Fitting an antibody to an MbcA/ParS/Xre antitoxin

How does an antibody grip a surface where oily side chains, charges and exposed backbone lie side by side? Burying the oily groups pays, but polar groups stripped of water need new partners. That was the problem posed by a patch of helices and loops on an MbcA/ParS/Xre antitoxin family protein from Pseudomonadaceae.

The target sequence was: MPESGVAEHLEQVEALAIEVFGSRATALAWLASPNFALDGRTPHSLCTTILGALQVRRLLRSIEYGGVL

The starting antibody Fv was: VH: QVQLVQSGAEVKKPGSSVKVSCKASGGTSSNYNIGWVRQAPGQGLEWVGSVVEDEEYQNYARKFQGRVTITADKSSNIAYMELTSLRFEDTAVYYCARNVSRRKRKLRRRPRPNSVVWGQGTTVTVSS VL: QSALTQPPSASGSPGQSVTISCTGTYNFMIFLGRFSWYQQHAGKVPKLMIFETSKRPSGVPDRFSGSKSGNTASLTVSGLQAEDEADYYCSSLNIQEFHEVFGGGTKLTVL

Modelled complex:
Amino acid sequence: MPESGVAEHLEQVEALAIEVFGSRATALAWLASPNFALDGRTPHSLCTTILGALQVRRLLRSIEYGGVL
Amino acid sequence: QVQLVQSGAEVKKPGSSVKVSCKASGGTSSNYNIGWVRQAPGQGLEWVGSVVEDEEYQNYARKFQGRVTITADKSSNIAYMELTSLRFEDTAVYYCARNVSRRKRKLRRRPRPNSVVWGQGTTVTVSS
Amino acid sequence: QSALTQPPSASGSPGQSVTISCTGTYNFMIFLGRFSWYQQHAGKVPKLMIFETSKRPSGVPDRFSGSKSGNTASLTVSGLQAEDEADYYCSSLNIQEFHEVFGGGTKLTVL
């Protein structure tokens, strides 16, 4: 049975990443790349679960609000 | 408007720990983020780490991972940086800094920092 | 060596313009304008001069300007004055490490 919320959460994560980075190309590259804040996992790999997608959203908000200093 | 006042200078021996405080006044508690930057004598600025979203994310430079802890107490508006296993090369001025932004709440517009406030610095000297 | 590369020094005479560069790898957001420039006089705390490519905080004179080209940020100081003699640092977030990084700094001398 498909996880009915995962596709929607992934779309929301992608949209937020595009907004935060200001570029679809940069956002998609970031989502596909291993990230030290995620213990070397890719943000996309976490978006296979709703809880993982929420974790990625929190990281994106942290980049948006607090990544300067 | 926002001011950051840091604790006083410290002289420490190698292998010990230091905990520097940074008290914010004149600001709001929302979007409270504190970063820590150090500067060794005659050297450039070096990012140590930061805490964001009321301690939901603590992020440390790789060289400090495992020996630094950065916390923030929203109720007192005091942030702390603790550095353990001190070495001679940890001798530096340690600054706290906070980005400050104007809120722009037009739909889902996120605020962006347009200024950074720095504490006065705390000199930590590691000496035998 | 910092991952954000600046020349160690720059100089100019009063009234001239000087440009200081800061180059990072693709992992920084320089080409999207997500970088800052700080000024630090000897013995003083750093001061934010430029953010988001070219924006000046209140109180920063308009003779300080910023630009970018590809992965290189530039700070230009025009109409050099004696008080511009300071160290200048760029900074940006490495989005793969989630680490803020400062450039190595540029000592600007006014001749």
């Amino acid at each position: 049975m498909p996880e009915s919320g995962v596709a929607e959460h992934l779309e929301q994560v992608e949209a937020l990443a595009i907004e935060v980075f200001g570029s679809r190309a940069t956002a998609l590259a970031w989502l596909a790349s291993p990230n030290f804040a995620l213990d070397g996992r890719t943000p996309h790999s976490l978006c296979t679960t709703i809880l993982g997608a929420l974790q990625v959203r929190r990281l994106l908000r942290s980049i948006e609000y607090g990544g300067v200093l | 408007q926002v001011q950051l006042v840091q604790s006083g200078a410290e002289v420490k021996k190698p292998g010990s720990s230091v905990k520097v405080s940074c008290k914010a006044s004149g600001g709001t508690s929302s979007n409270y983020n504190i970063g820590w930057v150090r500067q060794a004598p005659g050297q450039g600025l070096e990012w140590v780490g930061s805490v964001v979203e009321d301690e939901e994310y603590q992020n440390y430079a790789r060289k400090f991972q495992g020996r630094v802890t950065i916390t923030a107490d929203k109720s007192s508006n005091i942030a702390y940086m603790e550095l353990t296993s001190l070495r001679f090369e940890d001798t530096a001025v340690y600054y706290c800094a906070r980005n400050v932004s104007r809120r722009k709440r037009k739909l889902r517009r996120r605020p962006r920092p347009n200024s950074v406030v720095w504490g006065q610095g705390t000199t930590v000297t590691v000496s035998s | 060596q910092s991952a954000l590369t600046q020349p160690p020094s720059a100089s100019g005479s009063p009234g001239q313009s000087v440009t200081i560069s800061c180059t990072g790898t693709y992992n920084f957001m320089i080409f999207l304008g997500r970088f800052s420039w700080y000024q630090q006089h000897a013995g003083k705390v750093p001061k934010l001069m430029i953010f988001e490519t070219s924006k000046r905080p209140s109180g920063v004179p308009d003779r300080f300007s910023g630009s970018k080209s590809g992965n290189t940020a530039s700070l230009t100081v025009s109409g050099l004055q004696a008080e511009d003699e300071a160290d200048y640092y760029c900074s940006s977030l490495n989005i793969q490490e989630f680490h803020e990084v400062f450039g190595g700094g540029t000592k600007l001398t006014v001749l």

Every structure and outcome here was computed, and none was tested experimentally. HC and LC mark the binder's heavy and light chains, each numbered sequentially rather than by an antibody scheme. Each trial modified the template, meaning the best design so far.

Trial 1 combined HC Arg108→Glu and Arg112→Phe in CDR-H3 with LC Arg34→Tyr in CDR-L1, and the predicted effect was negative. Neither design could be placed reliably on the target, so contacts offered no explanation.

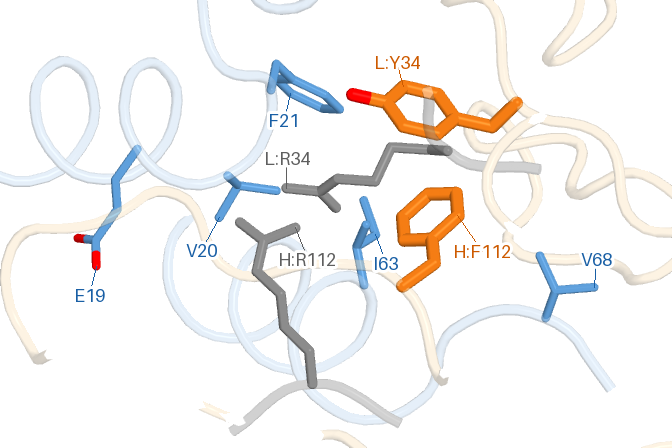
LC Arg34→Tyr and HC Arg112→Phe with target Glu19, Val20 and Phe21, showing old side chains in gray, new ones in orange and the target in blue. Dashes in these pictures mark polar contacts in a single prediction; the text counts only contacts that most of the models share.

Trial 2 paired LC Phe31→Ser with LC Phe98→Met, giving a far better predicted binder and a new template. A credible pose emerged, with LC Met98 in CDR-L3 resting against target Ala37, Leu59 and Ile63. Flexible, nonpolar methionine plausibly suited that patch, though LC Ser31, which made no lasting contact, may have helped by removing bulk.

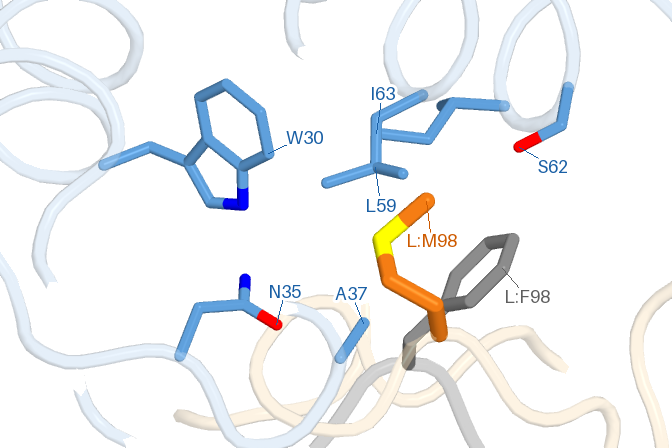
LC Phe98→Met with target Ala37, Leu59 and Ile63.

Trial 3, with HC Tyr57→His, HC Arg109→Lys and LC Ile95→His, was predicted to bind more weakly. HC His57 only grazed target Leu59 and Ser62, where tyrosine had packed. The lysine kept the salt bridge to target Glu19 but lost the packing, while LC His95 preserved isoleucine's contacts. Thinner heavy-chain packing may have been the cost.

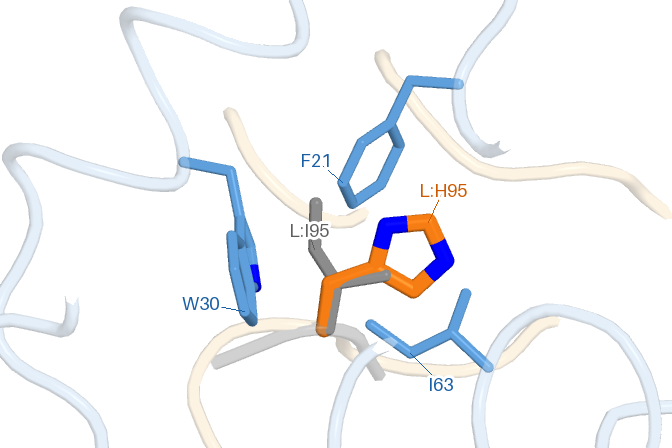
LC Ile95→His with target Phe21, Trp30 and Ile63.

Trial 4 made LC Ile95→Thr alone, and the prediction hardly moved, so the template stayed. Packing shifted from target Phe21 and Trp30 to Ile63, while backbone hydrogen bonds to target Trp30 and Asn35 survived. Perhaps the main chain mattered more here than the side chain.

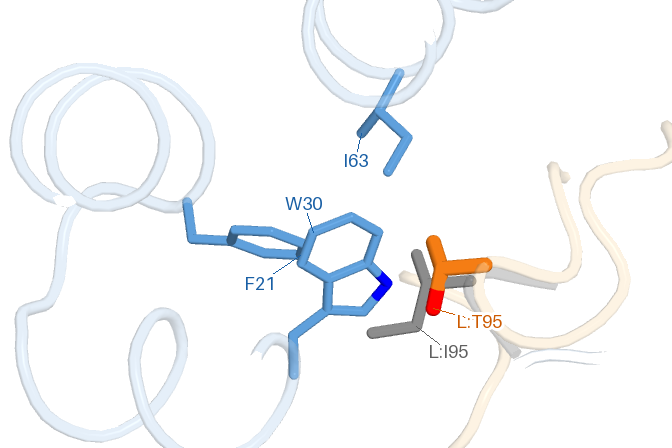
LC Ile95→Thr with target Phe21, Trp30 and Ile63.

Trial 5 brought HC Pro113→Thr and LC Leu32→Phe, and was inferior by the score. Proline had lain against target Tyr65, whereas threonine merely brushed Leu69. LC Phe32 met target Thr26 as leucine had. Losing the rigid proline may have loosened CDR-H3, where HC Asn99 also let go of target Leu69.

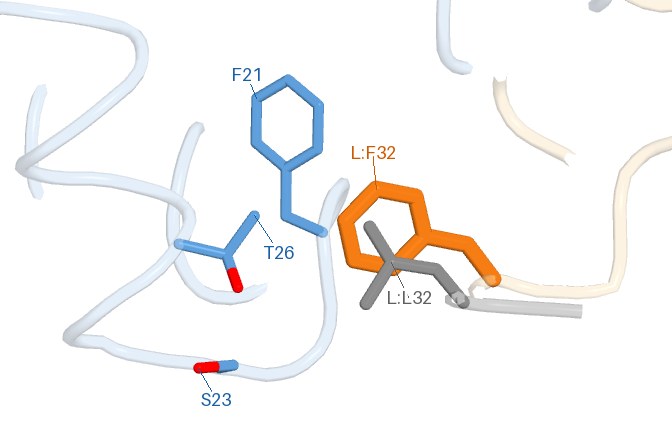
LC Leu32→Phe with target Phe21, Ser23 and Thr26.

In trial 6, HC Arg109→Asn and LC Met98→Trp produced a far poorer predicted binder, with no reliable pose. Asparagine lacked the charge that had paired with target Glu19, and tryptophan was probably too large for methionine's place against target Ala37, Leu59 and Ile63. Either swap could have been responsible.

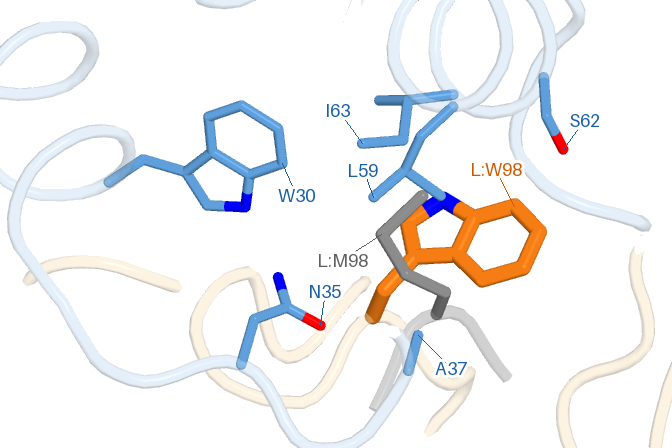
LC Met98→Trp with target Ala37, Leu59 and Ile63.

Trial 7 introduced HC Val100→Gly and LC Glu100→His. The predicted effect was positive, and both were kept. Glutamate had touched target Gly67, but histidine lay against Val68 and Leu69, nonpolar neighbors likely to prefer a ring to a carboxylate. HC position 100 made no stable contact either way, though glycine may have helped HC Pro113 reach target Val68.

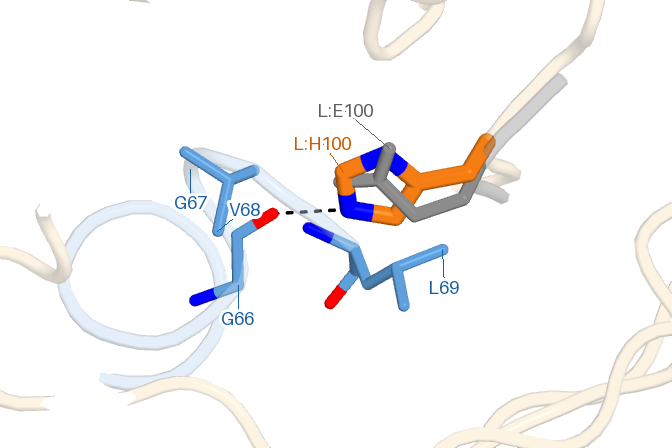
LC Glu100→His with target Gly67, Val68 and Leu69.

Trial 8, the single swap HC Val52→Phe in CDR-H2, was predicted to bind more tightly and became the template. Valine had reached only target Ser62, while phenylalanine also covered Tyr65 and Gly66. The larger side chain apparently filled space at the helix end. HC Arg112 also gained a salt bridge to target Glu64 and a hydrogen bond to the Val20 backbone.

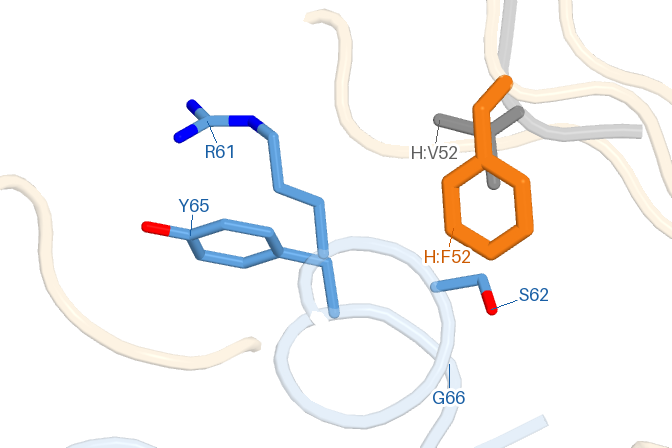
HC Val52→Phe with target Ser62, Tyr65 and Gly66.

Trial 9 joined LC Leu32→Ile to LC Glu97→Arg and yielded a poorer predicted binder. Both kept their target partners, Phe21 and Thr26 for the former and Phe36 for the latter. The cost may have been indirect, since, despite gains elsewhere, HC Arg62 lost target Phe36 and LC Met29 lost target Phe21 and Ile63.

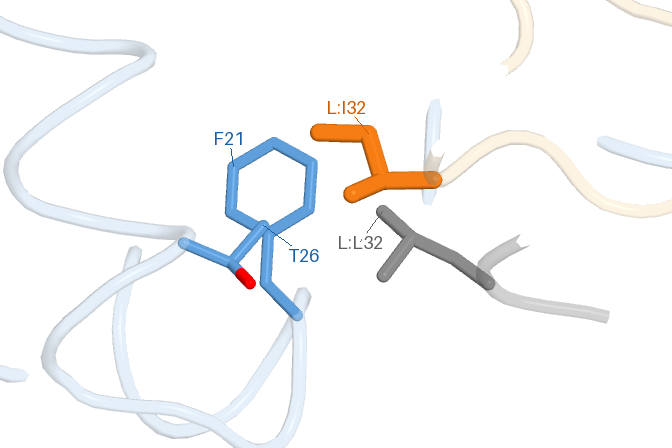
LC Leu32→Ile with target Phe21 and Thr26, the old binder overlaid on the new pose.

Trial 10 made HC Glu55→Leu, Tyr57→Leu and Ser101→Val. It was superior by the score, and all three entered the template. HC Leu55 packed against target Arg61 and Ser62, giving up glutamate's salt bridge to Arg61. HC Leu57 retained only Leu59 of tyrosine's target partners, and HC Val101, like the serine, had no steady partner. Meanwhile, HC Asn33 and Asp54 gained hydrogen bonds to target Tyr65. A closer fit around that tyrosine may have outweighed the lost charge pairing.

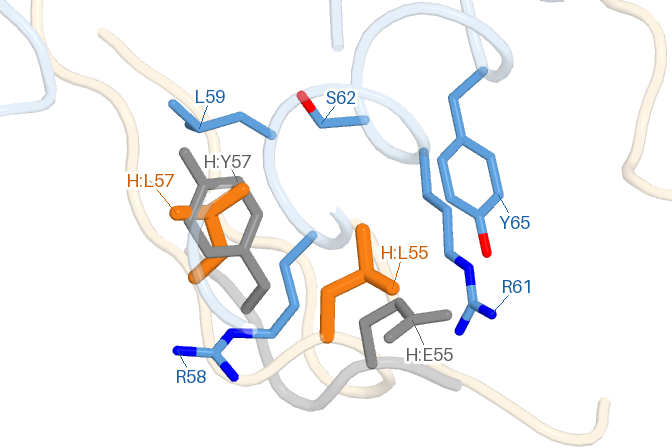
HC Glu55→Leu and Tyr57→Leu with target Leu59, Arg61, Ser62 and Tyr65.

With HC Ala97→Arg, HC Asn99→Gln and LC Leu32→Gly, trial 11 was predicted to bind far more weakly. Arginine packed against target Leu69, which alanine had only skimmed, but the longer glutamine lost asparagine's hydrogen bond to the target Tyr65 backbone. Glycine surrendered the packing against target Phe21. HC Asn33 and Asp54 also lost their bonds to Tyr65, suggesting a broadly disturbed fit.

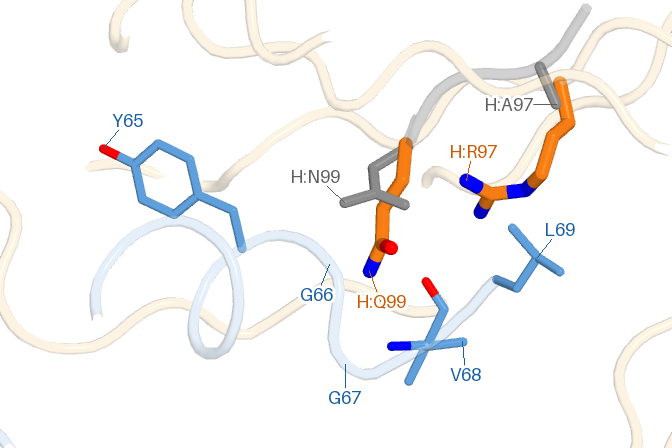
HC Asn99→Gln and Ala97→Arg with target Tyr65, Val68 and Leu69.

For trial 12, comprising HC Asn33→Glu, Pro113→Thr and Ser115→Thr, the predicted effect was negative. HC Glu33 in CDR-H1 touched target Gly66 and Leu69, but neither it nor HC Asp54 hydrogen-bonded to Tyr65. HC Thr113 lost proline's packing against target Tyr65 and Gly66, while HC position 115 stayed unengaged. A looser hold on the tyrosine seemed the likely cause.

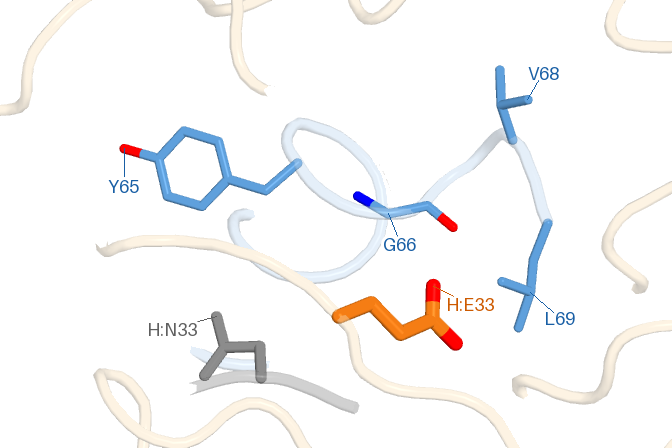
HC Asn33→Glu with target Tyr65, Gly66 and Leu69.

Trial 13 coupled HC Asp54→Val with HC Leu55→Glu and was far inferior by the score. Glutamate traded leucine's packing for salt bridges to target Arg58 and Arg61. However, valine's side chain could not hydrogen-bond to target Tyr65, and HC Asn33 lost its bond there too. The new charge pairs apparently could not compensate.

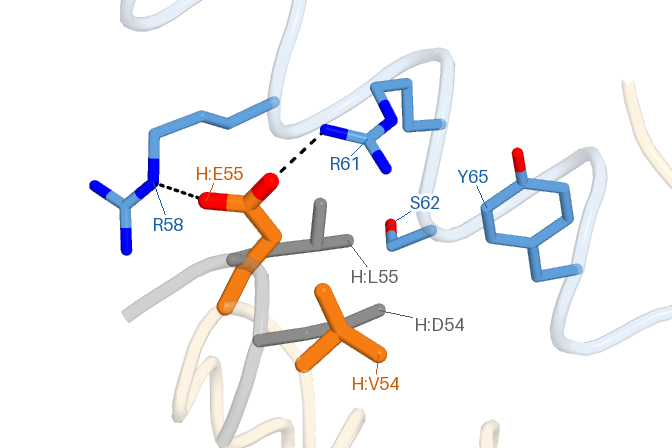
HC Leu55→Glu and Asp54→Val with target Arg58, Arg61 and Tyr65.

In trial 14, HC Leu107→Arg left predicted binding essentially unchanged and was not kept. Neither side chain engaged the target consistently, which probably explained the tolerance at this CDR-H3 position.

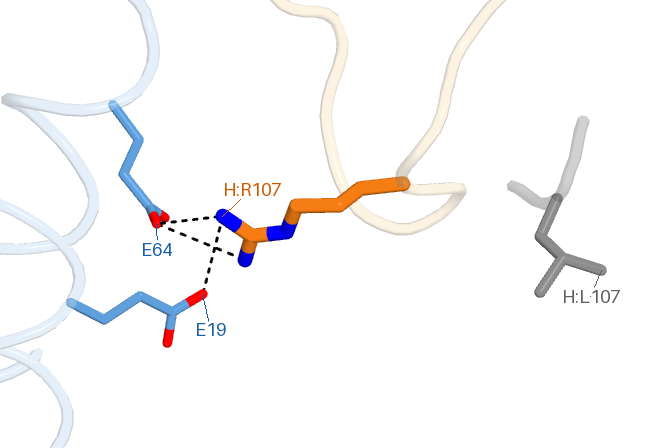
HC Leu107→Arg with target Glu19 and Glu64, the old binder overlaid on the new pose.

Trial 15 made HC Asn33→Tyr and LC Met98→Asn, with a strongly negative predicted effect. The new tyrosine bonded to the target Leu69 backbone instead of Tyr65, which HC Asp54 also released. LC Asn98 kept target Leu59 but lost Ala37 and Ile63, as might be expected of a short amide on an oily patch. Both swaps could have contributed.

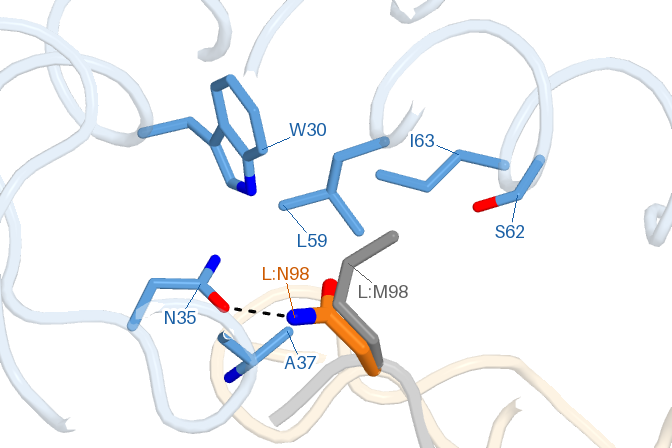
LC Met98→Asn with target Ala37, Leu59 and Ile63.

Trial 16, LC Ser31→Tyr with LC Leu32→Val, was about level by the score, and the template stood. Unlike serine, tyrosine packed against target Phe21 and Ile63 and hydrogen-bonded to the Val20 backbone, while valine lost leucine's contact with target Phe21. Gain and loss may have canceled.

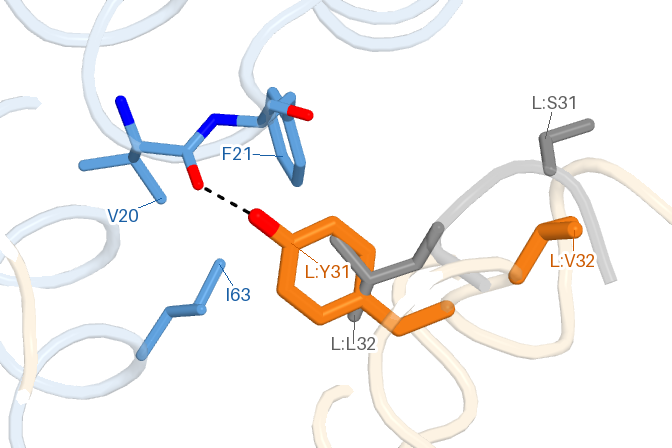
LC Ser31→Tyr and Leu32→Val with target Val20, Phe21 and Ile63, the old binder overlaid on the new pose.

Trial 17 combined HC Leu57→Arg and LC Phe28→Met, giving a far poorer predicted binder. Arginine still touched target Leu59, but methionine lost phenylalanine's contact with target Ala29. The hydrogen bonds from HC Asn33 and Asp54 to target Tyr65 also vanished. Added positive charge near target Arg58 may have displaced CDR-H2.

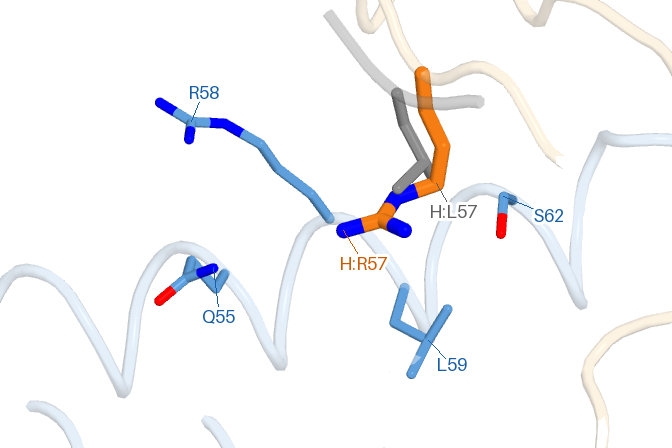
HC Leu57→Arg with target Arg58, Leu59 and Ser62.

The best design overall came from trial 10. It carried the swaps of trials 2, 7, 8 and 10, had a confidently modeled interface, and was a far better predicted binder than the start.

Its sequence was: VH: QVQLVQSGAEVKKPGSSVKVSCKASGGTSSNYNIGWVRQAPGQGLEWVGSVFEDLELQNYARKFQGRVTITADKSSNIAYMELTSLRFEDTAVYYCARNGVRRKRKLRRRPRPNSVVWGQGTTVTVSS VL: QSALTQPPSASGSPGQSVTISCTGTYNFMISLGRFSWYQQHAGKVPKLMIFETSKRPSGVPDRFSGSKSGNTASLTVSGLQAEDEADYYCSSLNIQEMHHVFGGGTKLTVL

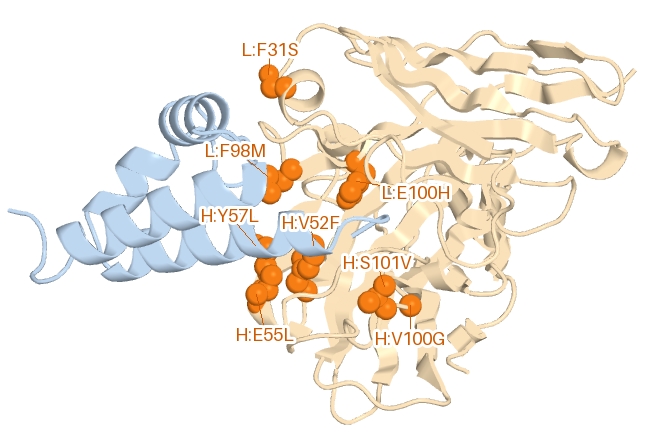
The final complex, with the target pale blue, the binder pale orange and side chains differing from the start as orange spheres.

So what did this target want? Although most swaps came in groups, the predictions favored surrounding target Tyr65 with an aromatic ring at HC 52, proline at HC 113, and short hydrogen-bonding side chains at HC 33, 54 and 99. They favored flexible, nonpolar methionine at LC 98 against target Ala37, Leu59 and Ile63, histidine at LC 100 against target Val68 and Leu69, and leucines at HC 55 and 57 along the helix. Backbone hydrogen bonds from LC 95 and 96 held CDR-L3 alongside. The predictions argued against a bulky or polar residue at LC 98, a basic one at HC 57, and salt bridges gained at the expense of the hydrogen bonds to target Tyr65.